The most distinctive residue at this site is the methionine that begins the target chain: in the starting model, four hydrophobic side chains from the binder gather around it. The target is a transglycosylase, or possibly one domain of it, and the design is a 63-residue minibinder. Nothing here comes from an experiment, as both structures and binding effects are computed.

Target sequence: MKVTCDRCHKEFDNILKEKEKQIDGQCIIRTYLECPHCGEQYDVCYDSQSTLVLKKQIRRHTAMLGIIRDEHQYRRKLKDIEKKQKRLEREMKILQTKYCKYFEEKED

Starting binder: NRRRERLIRIRLSEREGRQLLRLLGVNPDDVPEEEIPEAIRRRARGRSPNFIIWLAFDVIQQQ

Folding the sequences together gives this model.
């Protein structure tokens, strides 16, 4: 997968970077991309222990899709994955809203 | 904050695009290769851009 920087318009490889901070006794992880050409950073997601567990669950259930042959069981599993994805999406949005300010630069 | 909501343009292979479509609830076998980008955009409408980006990265990292 190739990513195009919105600031300098050059393509770069998708290498995710992580920065971790302890906030109110909780470990919060910022995952971001950094353009190697201009240094501009782009947030991908924020995680807590809860979202990390949920991501692992989604990965496990998604891997099972590749071995399910029955159409009804396949559709049911896909529905369960979608439900977990929607929960994860909500939790990630809450974390971004609450914690993005703790990772902002203050120089500008 | 406009800077946090700026979209990163992502380029996916056909295989990566079909895997993402499956997770978005589309049967990828029903979508011609040339229609995959638009089908992804259609399903991503109204969803969090950051979640769609993370989902794309998760698909690629699983291989």
């Amino acid at each position: 997968m190739k990513v195009t920087c919105d600031r300098c318009h050059k393509e770069f490889d998708n290498i995710l970077k992580e920065k971790e901070k302890q906030i109110d006794g909780q470990c919060i992880i910022r995952t971001y991309l950094e353009c190697p050409h201009c240094g501009e950073q782009y947030d991908v997601c924020y995680d807590s222990q809860s979202t990390l567990v949920l991501k692992k669950q989604i990965r496990r259930h998604t891997a099972m899709l590749g071995i399910i042959r029955d159409e009804h069981q396949y559709r049911r599993k896909l529905k369960d994955i979608e439900k977990k994805q929607k929960r994860l999406e909500r939790e990630m949005k809450i974390l971004q809203t609450k914690y993005c300010k703790y990772f902002e630069e203050k120089e500008d | 904050n406009r800077r946090r909501e700026r979209l990163i343009r992502i380029r996916l292979s056909e295989r990566e695009g079909r895997q993402l479509l499956r997770l978005l609830g589309v049967n990828p076998d029903d979508v011609p290769e040339e229609e995959i980008p638009e089908a992804i955009r259609r399903r991503a409408r109204g969803r969090s851009p950051n979640f769609i980006i993370w989902l794309a990265f998760d698909v690629i990292q699983q291989q």

The binder pairs a short strand with target K2 and T4, and lays its fourth helix across target strand and helix residues, including V44, K55, L88 and M92. Each round is compared with the reference, meaning the best design so far.

## Round 1: I8->L and R22->M

Binder I8, in a loop, rests on target V3 and Y42, while R22 in helix 2 only grazes target Y74 and L78. In terms of predicted binding, the pair leaves the binder on par with the reference, which stays. L8 keeps both partners and adds target F12, and M22 remains peripheral. Exchanging similar hydrophobic side chains at position 8 probably changes little.

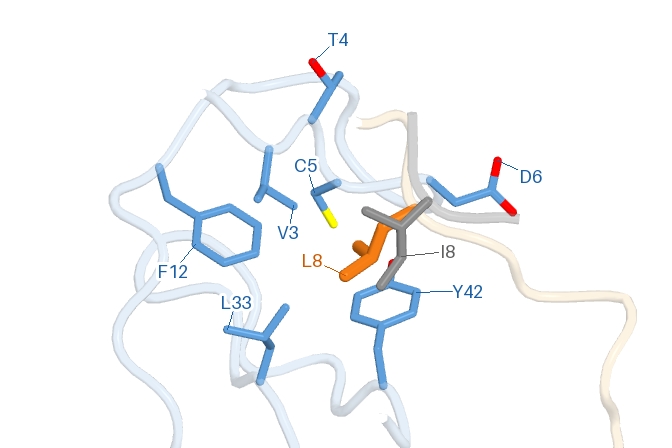
I8->L near target V3, F12 and Y42, with the old side chain gray, the new one orange and target residues blue. Throughout, dashed lines are the polar contacts of just the one model drawn; only those that persist from model to model count as bonds in the text.

## Round 2: I8->P

The same isoleucine, lying against target V3 and Y42, now becomes proline. With this substitution, predicted binding improves, and the variant becomes the reference. P8 touches the same two residues, while binder N50 trades its hydrogen bond with target Q96 for one to the backbone of target D43. Proline restricts the backbone, so it may hold the loop in a shape that suits the strand just after it.

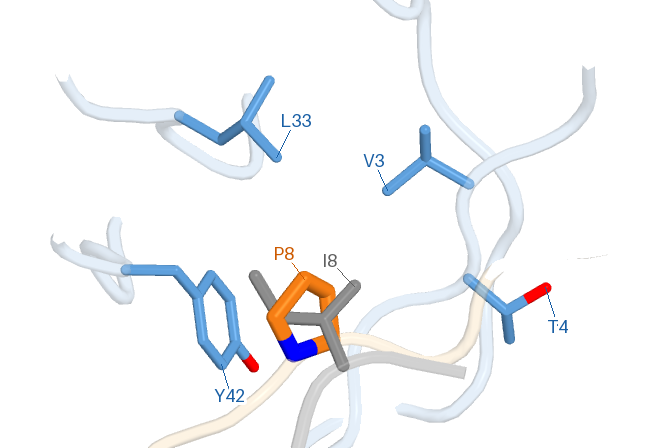
I8->P beside target V3 and Y42.

## Round 3: R9->V and R11->V

These strand arginines pair backbone to backbone with target T4 and K2, respectively, and lean on them. R9 also reaches target C5, D6 and H9. The two valines are predicted to make a looser binder than the reference and are dropped. Backbone pairing survives, but the other contacts go, and binder E16 loses target M1. Valine generally suits strands, but two may be too short to cover this one's partner.

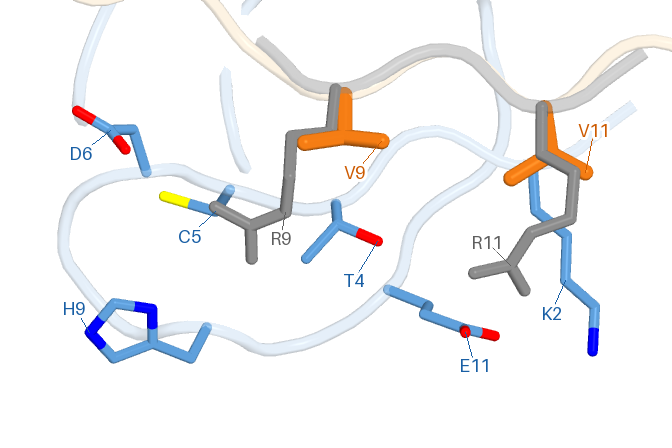
R9->V and R11->V with target K2, T4, D6 and H9.

## Round 4: R11->M

Only binder R11 changes here, the residue that pairs with and lies against target K2. Were the binder to take on methionine, the expected result would be no change in binding, so the reference stands. M11 retains the backbone hydrogen bond without the packing, which suggests that the arginine side chain is dispensable.

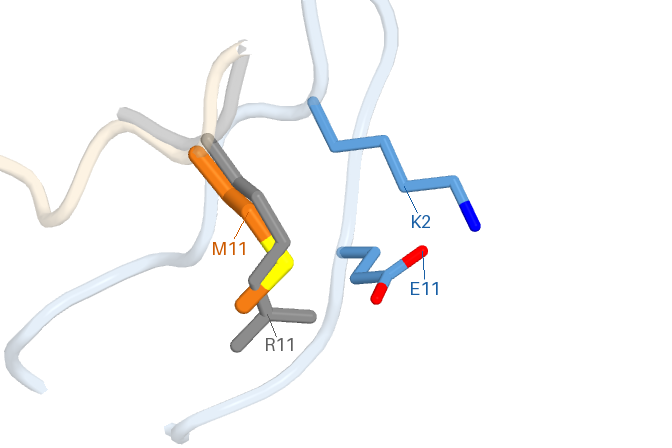
R11->M near target K2 and E11.

## Round 5: P8->V and E16->L

Binder P8 sits on target V3 and Y42, and E16 in helix 2 touches target M1 and hydrogen bonds to its backbone. For modelled binding, the pair makes the design far inferior to the reference and is discarded. No reliable pose emerges, so there are no new contacts to read. Losing both a loop constraint and a polar anchor could explain it, but their shares cannot be separated.

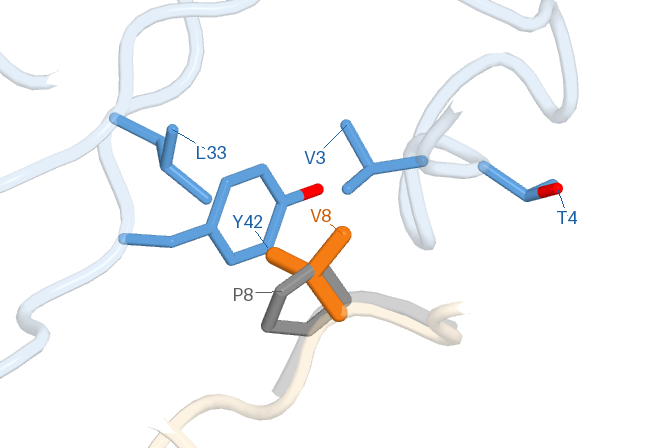
P8->V with target V3, L33 and Y42.

## Round 6: R6->N and W54->D

Binder R6, in helix 1, touches target Y42 and forms a salt bridge with target E40. W54, in helix 4, lies against target K55, L88 and M92. With these substitutions, computed binding weakens sharply, and neither is kept.

N6 still touches Y42 and hydrogen bonds to E40. D54 meets target C45 and forms a salt bridge with K55, but leaves L88 and M92. The likeliest cost is replacing a large ring with a small charge on a hydrophobic patch, though position 6 may contribute.

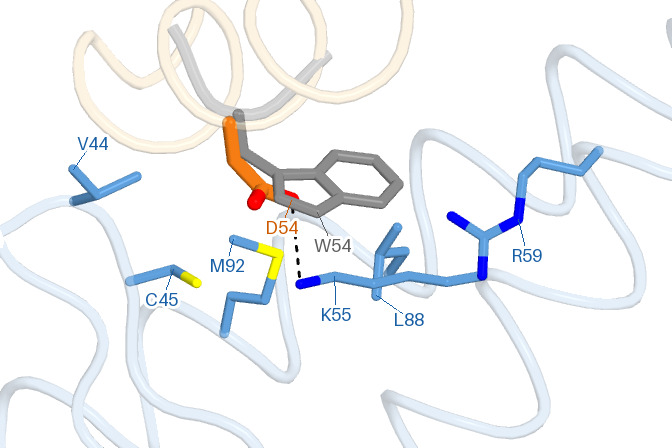
W54->D among target C45, K55, L88 and M92.

## Round 7: D58->P

Binder D58, in helix 4, forms a salt bridge with target R59. Proline here is predicted to make a much looser binder, so the aspartate stays. P58 merely brushes target M1, and binder I60 loses its hold on that methionine. Besides removing the charge, proline lacks the amide hydrogen a helix needs, so it probably distorts this stretch.

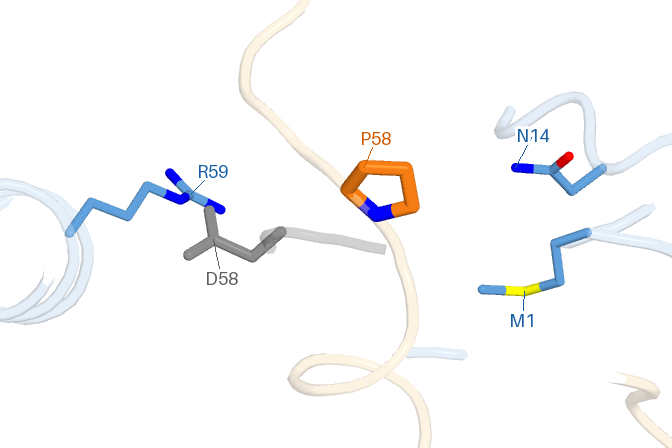
D58->P with target M1, N14 and R59.

## Round 8: R11->E and I53->L

Binder R11 pairs with target K2, and I53 in helix 4 rests on target V44. Were the binder to adopt both substitutions, the result would be an improvement in predicted binding, and both enter the reference.

The new glutamate keeps the backbone pairing, and L53 stays on V44. Elsewhere, binder F51 gains target M92, and the backbone of binder L23 hydrogen bonds to target Q85. A negative charge may suit the neighbourhood of K2, though no salt bridge appears, or leucine may seat the helix better. Neither can be credited alone.

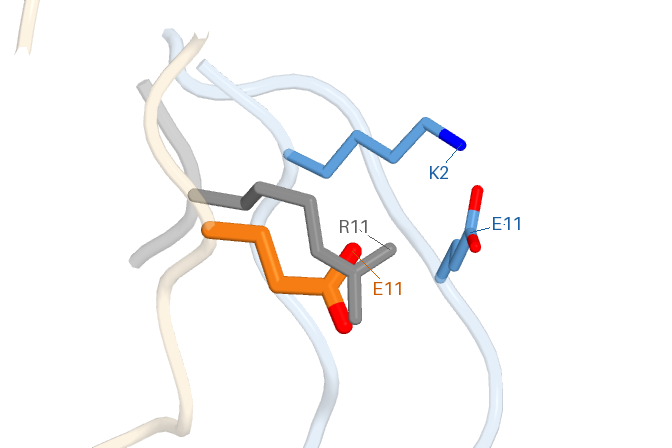
Binder R11->E near the target's K2 and E11.

## Round 9: I10->Y and F51->W

Binder I10, in the strand, touches target M1, while F51 in helix 4 fits against target Q85, L88, E89 and M92. In predicted binding, the larger side chains leave the design inferior to the reference, and they are set aside. Y10 still meets M1, but W51 misses L88. Binder N50 and L53 lose contacts with target V44 as W54 moves onto it, suggesting that added bulk shifts the helix.

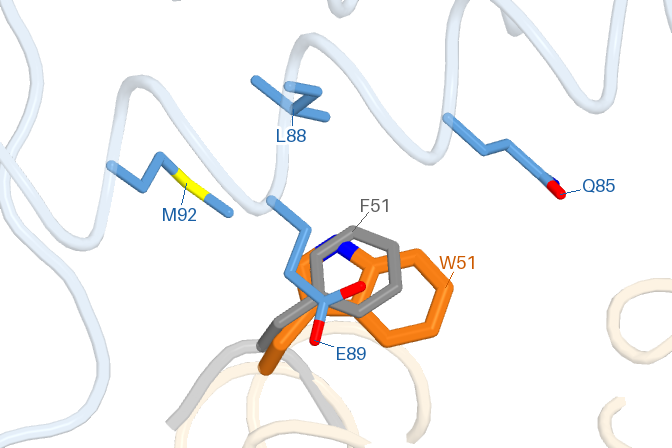
F51->W against target Q85, L88, E89 and M92.

## Round 10: R9->P and L53->K

Binder R9 pairs with target T4, and L53 covers target V44. With this pair, modelled binding weakens greatly, and the reference is unchanged. P9 only skims target V3, and the backbone bonds to both target T4 and K2 disappear. K53 still touches V44 and hydrogen bonds to the backbone of target D43. Proline cannot donate a backbone hydrogen bond and probably unzips the strand, while a charge beside V44 may add to the cost.

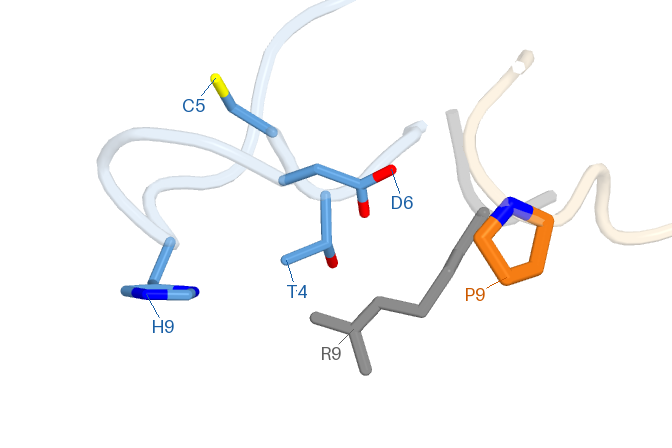
R9->P beside target T4, C5 and D6.

## Round 11: N1->S and R9->M

Binder N1 has no lasting target contact, whereas R9 both pairs with and leans on target T4. The substitutions are expected to make the binder neither tighter nor looser, and are not carried forward. S1 hardly reaches target E104, and M9 keeps the backbone bond without the packing. As at position 11, a flexible side chain seems acceptable when the pairing survives.

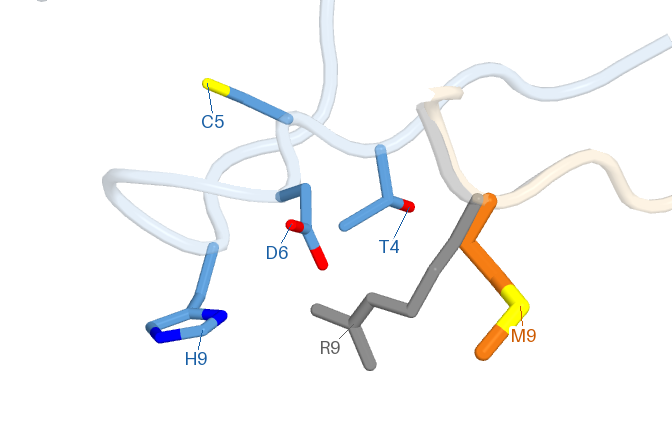
R9->M near target T4, D6 and H9.

## Round 12: R4->V and L23->R

Binder R4, in helix 1, has only a glancing contact with target D43. L23, in helix 2, touches target T62 and bonds through its backbone to target Q85. Taking on both would bring a gain in computed binding, so this variant becomes the reference.

V4 makes no consistent contact. R23 keeps the leucine's interactions and adds a side-chain hydrogen bond to Q85. The backbone of binder G25 now bonds to target E82, and binder Q62 reaches target T62. Arginine plausibly helps by combining a long stem for packing with a polar tip, though this round alone cannot divide the credit.

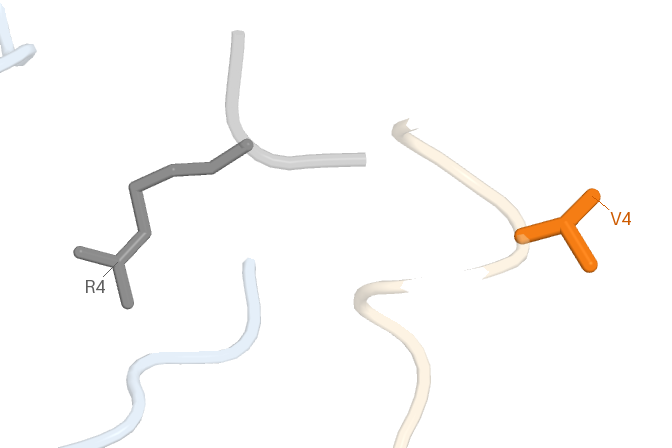
R4->V, with the old binder overlaid on the new pose and no target residue near enough to draw.

## Round 13: R47->H

Binder R47, in the loop before helix 4, lies against target E89 and forms a salt bridge with it. As for predicted binding, histidine puts the design level with the reference, which keeps R47. H47 touches and hydrogen bonds to E89, although binder S48 loses its packing there and F51 loses target L88. A hydrogen bond can apparently stand in for the salt bridge.

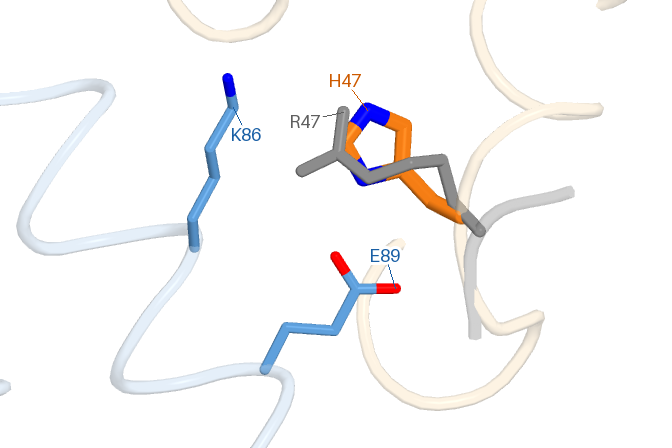
R47->H near target K86 and E89.

## Round 14: R23->L

Binder R23, which touches target T62 and hydrogen bonds to target Q85, returns to leucine while V4 remains. With this reversal, predicted binding weakens, so the arginine stays. L23 makes only faint contact with either residue, binder G25 loses target E82, and binder Q62 loses target T62. This isolates position 23 and supports the arginine as a source of the gain in round 12.

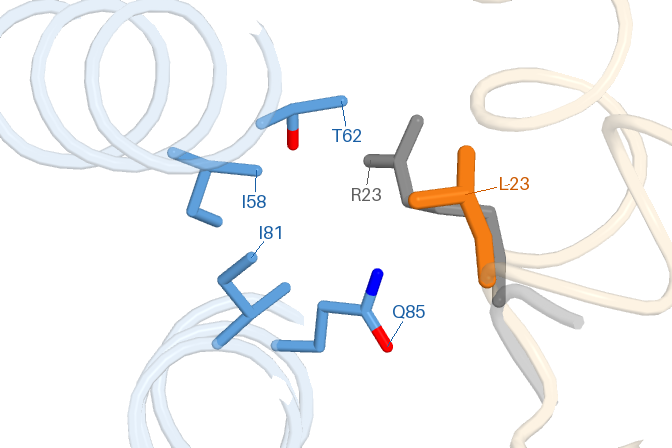
R23->L among target I58, T62, I81 and Q85.

## Round 15: L7->F and R9->F

Binder L7, in a loop, lightly brushes target D6 and Y42, and R9 pairs with target T4. The two phenylalanines are predicted to give a far looser binder and are not kept. F7 finds no stable partner, and F9 touches T4 without the backbone bond. Binder E16 also lets go of target M1, and G25 of target E82. The rings may push the strand out of position, though either could be responsible.

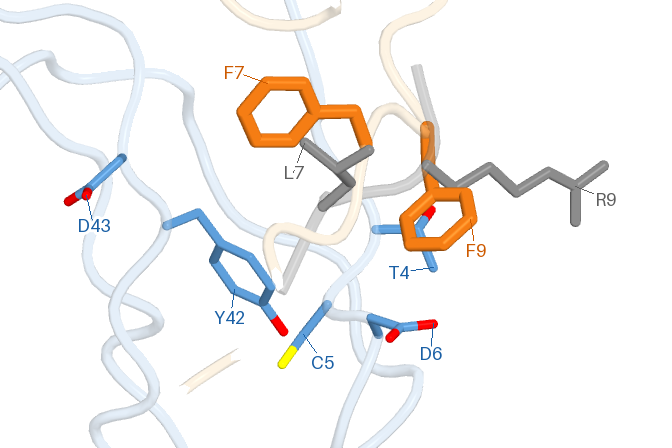
L7->F and R9->F with target T4, D6 and Y42.

## Round 16: R47->L and L55->F

Binder R47 holds its salt bridge with target E89, while L55 in helix 4 just reaches target Q85. Were the binder to take on both, the modelled result would be a loss of binding, so the reference stands. L47 scarcely meets E89. F55 settles on Q85, but binder R23 loses its backbone bond there, and G25 and Q62 lose target E82 and T62. Both the missing polar partner for E89 and crowding around Q85 are plausible causes.

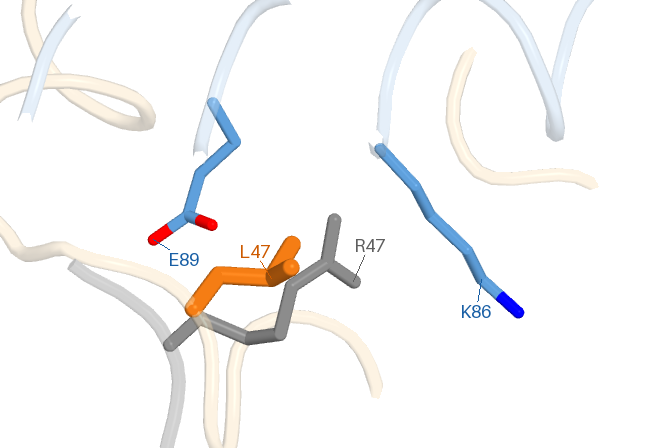
R47->L beside target K86 and E89.

## What this target wants

The best design in the series is that of round 12, carrying R4->V, I8->P, R11->E, L23->R and I53->L. Its predicted binding is far better than the start's, and its interface is modelled with confidence.

Final binder: NRRVERLPRIELSEREGRQLLRRLGVNPDDVPEEEIPEAIRRRARGRSPNFILWLAFDVIQQQ

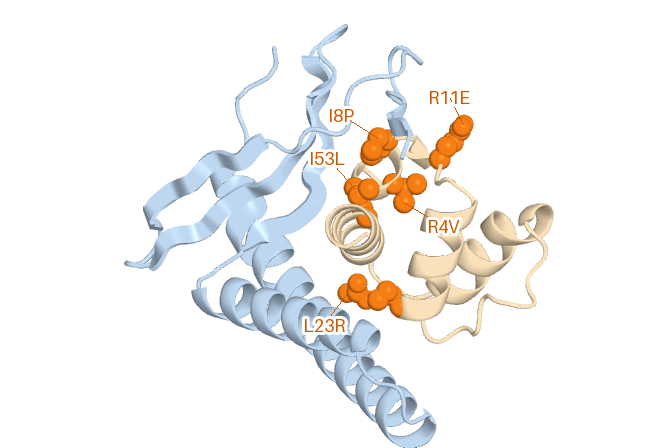
The final complex, with the target pale blue, the binder pale orange and side chains that differ from the start as orange spheres.

The predictions favor a binder strand whose backbone at positions 9 and 11 pairs with target T4 and K2, preceded by proline at 8. Long, flexible side chains suit both paired positions. Around target M1, the favored design keeps hydrophobic I10, L12, F57 and I60, with E16 bonding to the methionine's backbone.

On binder helix 4, they favor phenylalanine at 51 and tryptophan at 54 over the patch around target L88, an aliphatic residue at 53 for target V44, and aspartate at 58 facing target R59. The polar edge is best served by arginine at 23 for target Q85, and arginine or histidine at 47 for target E89.

They disfavor proline at binder position 58 and a return to leucine at 23. On the less certain evidence of paired substitutions, they also argue against proline in the strand, valines at both paired positions, extra aromatic bulk near the strand or target Q85, a small charged residue at 54, and hydrophobic replacements for the polar contacts at 16 and 47.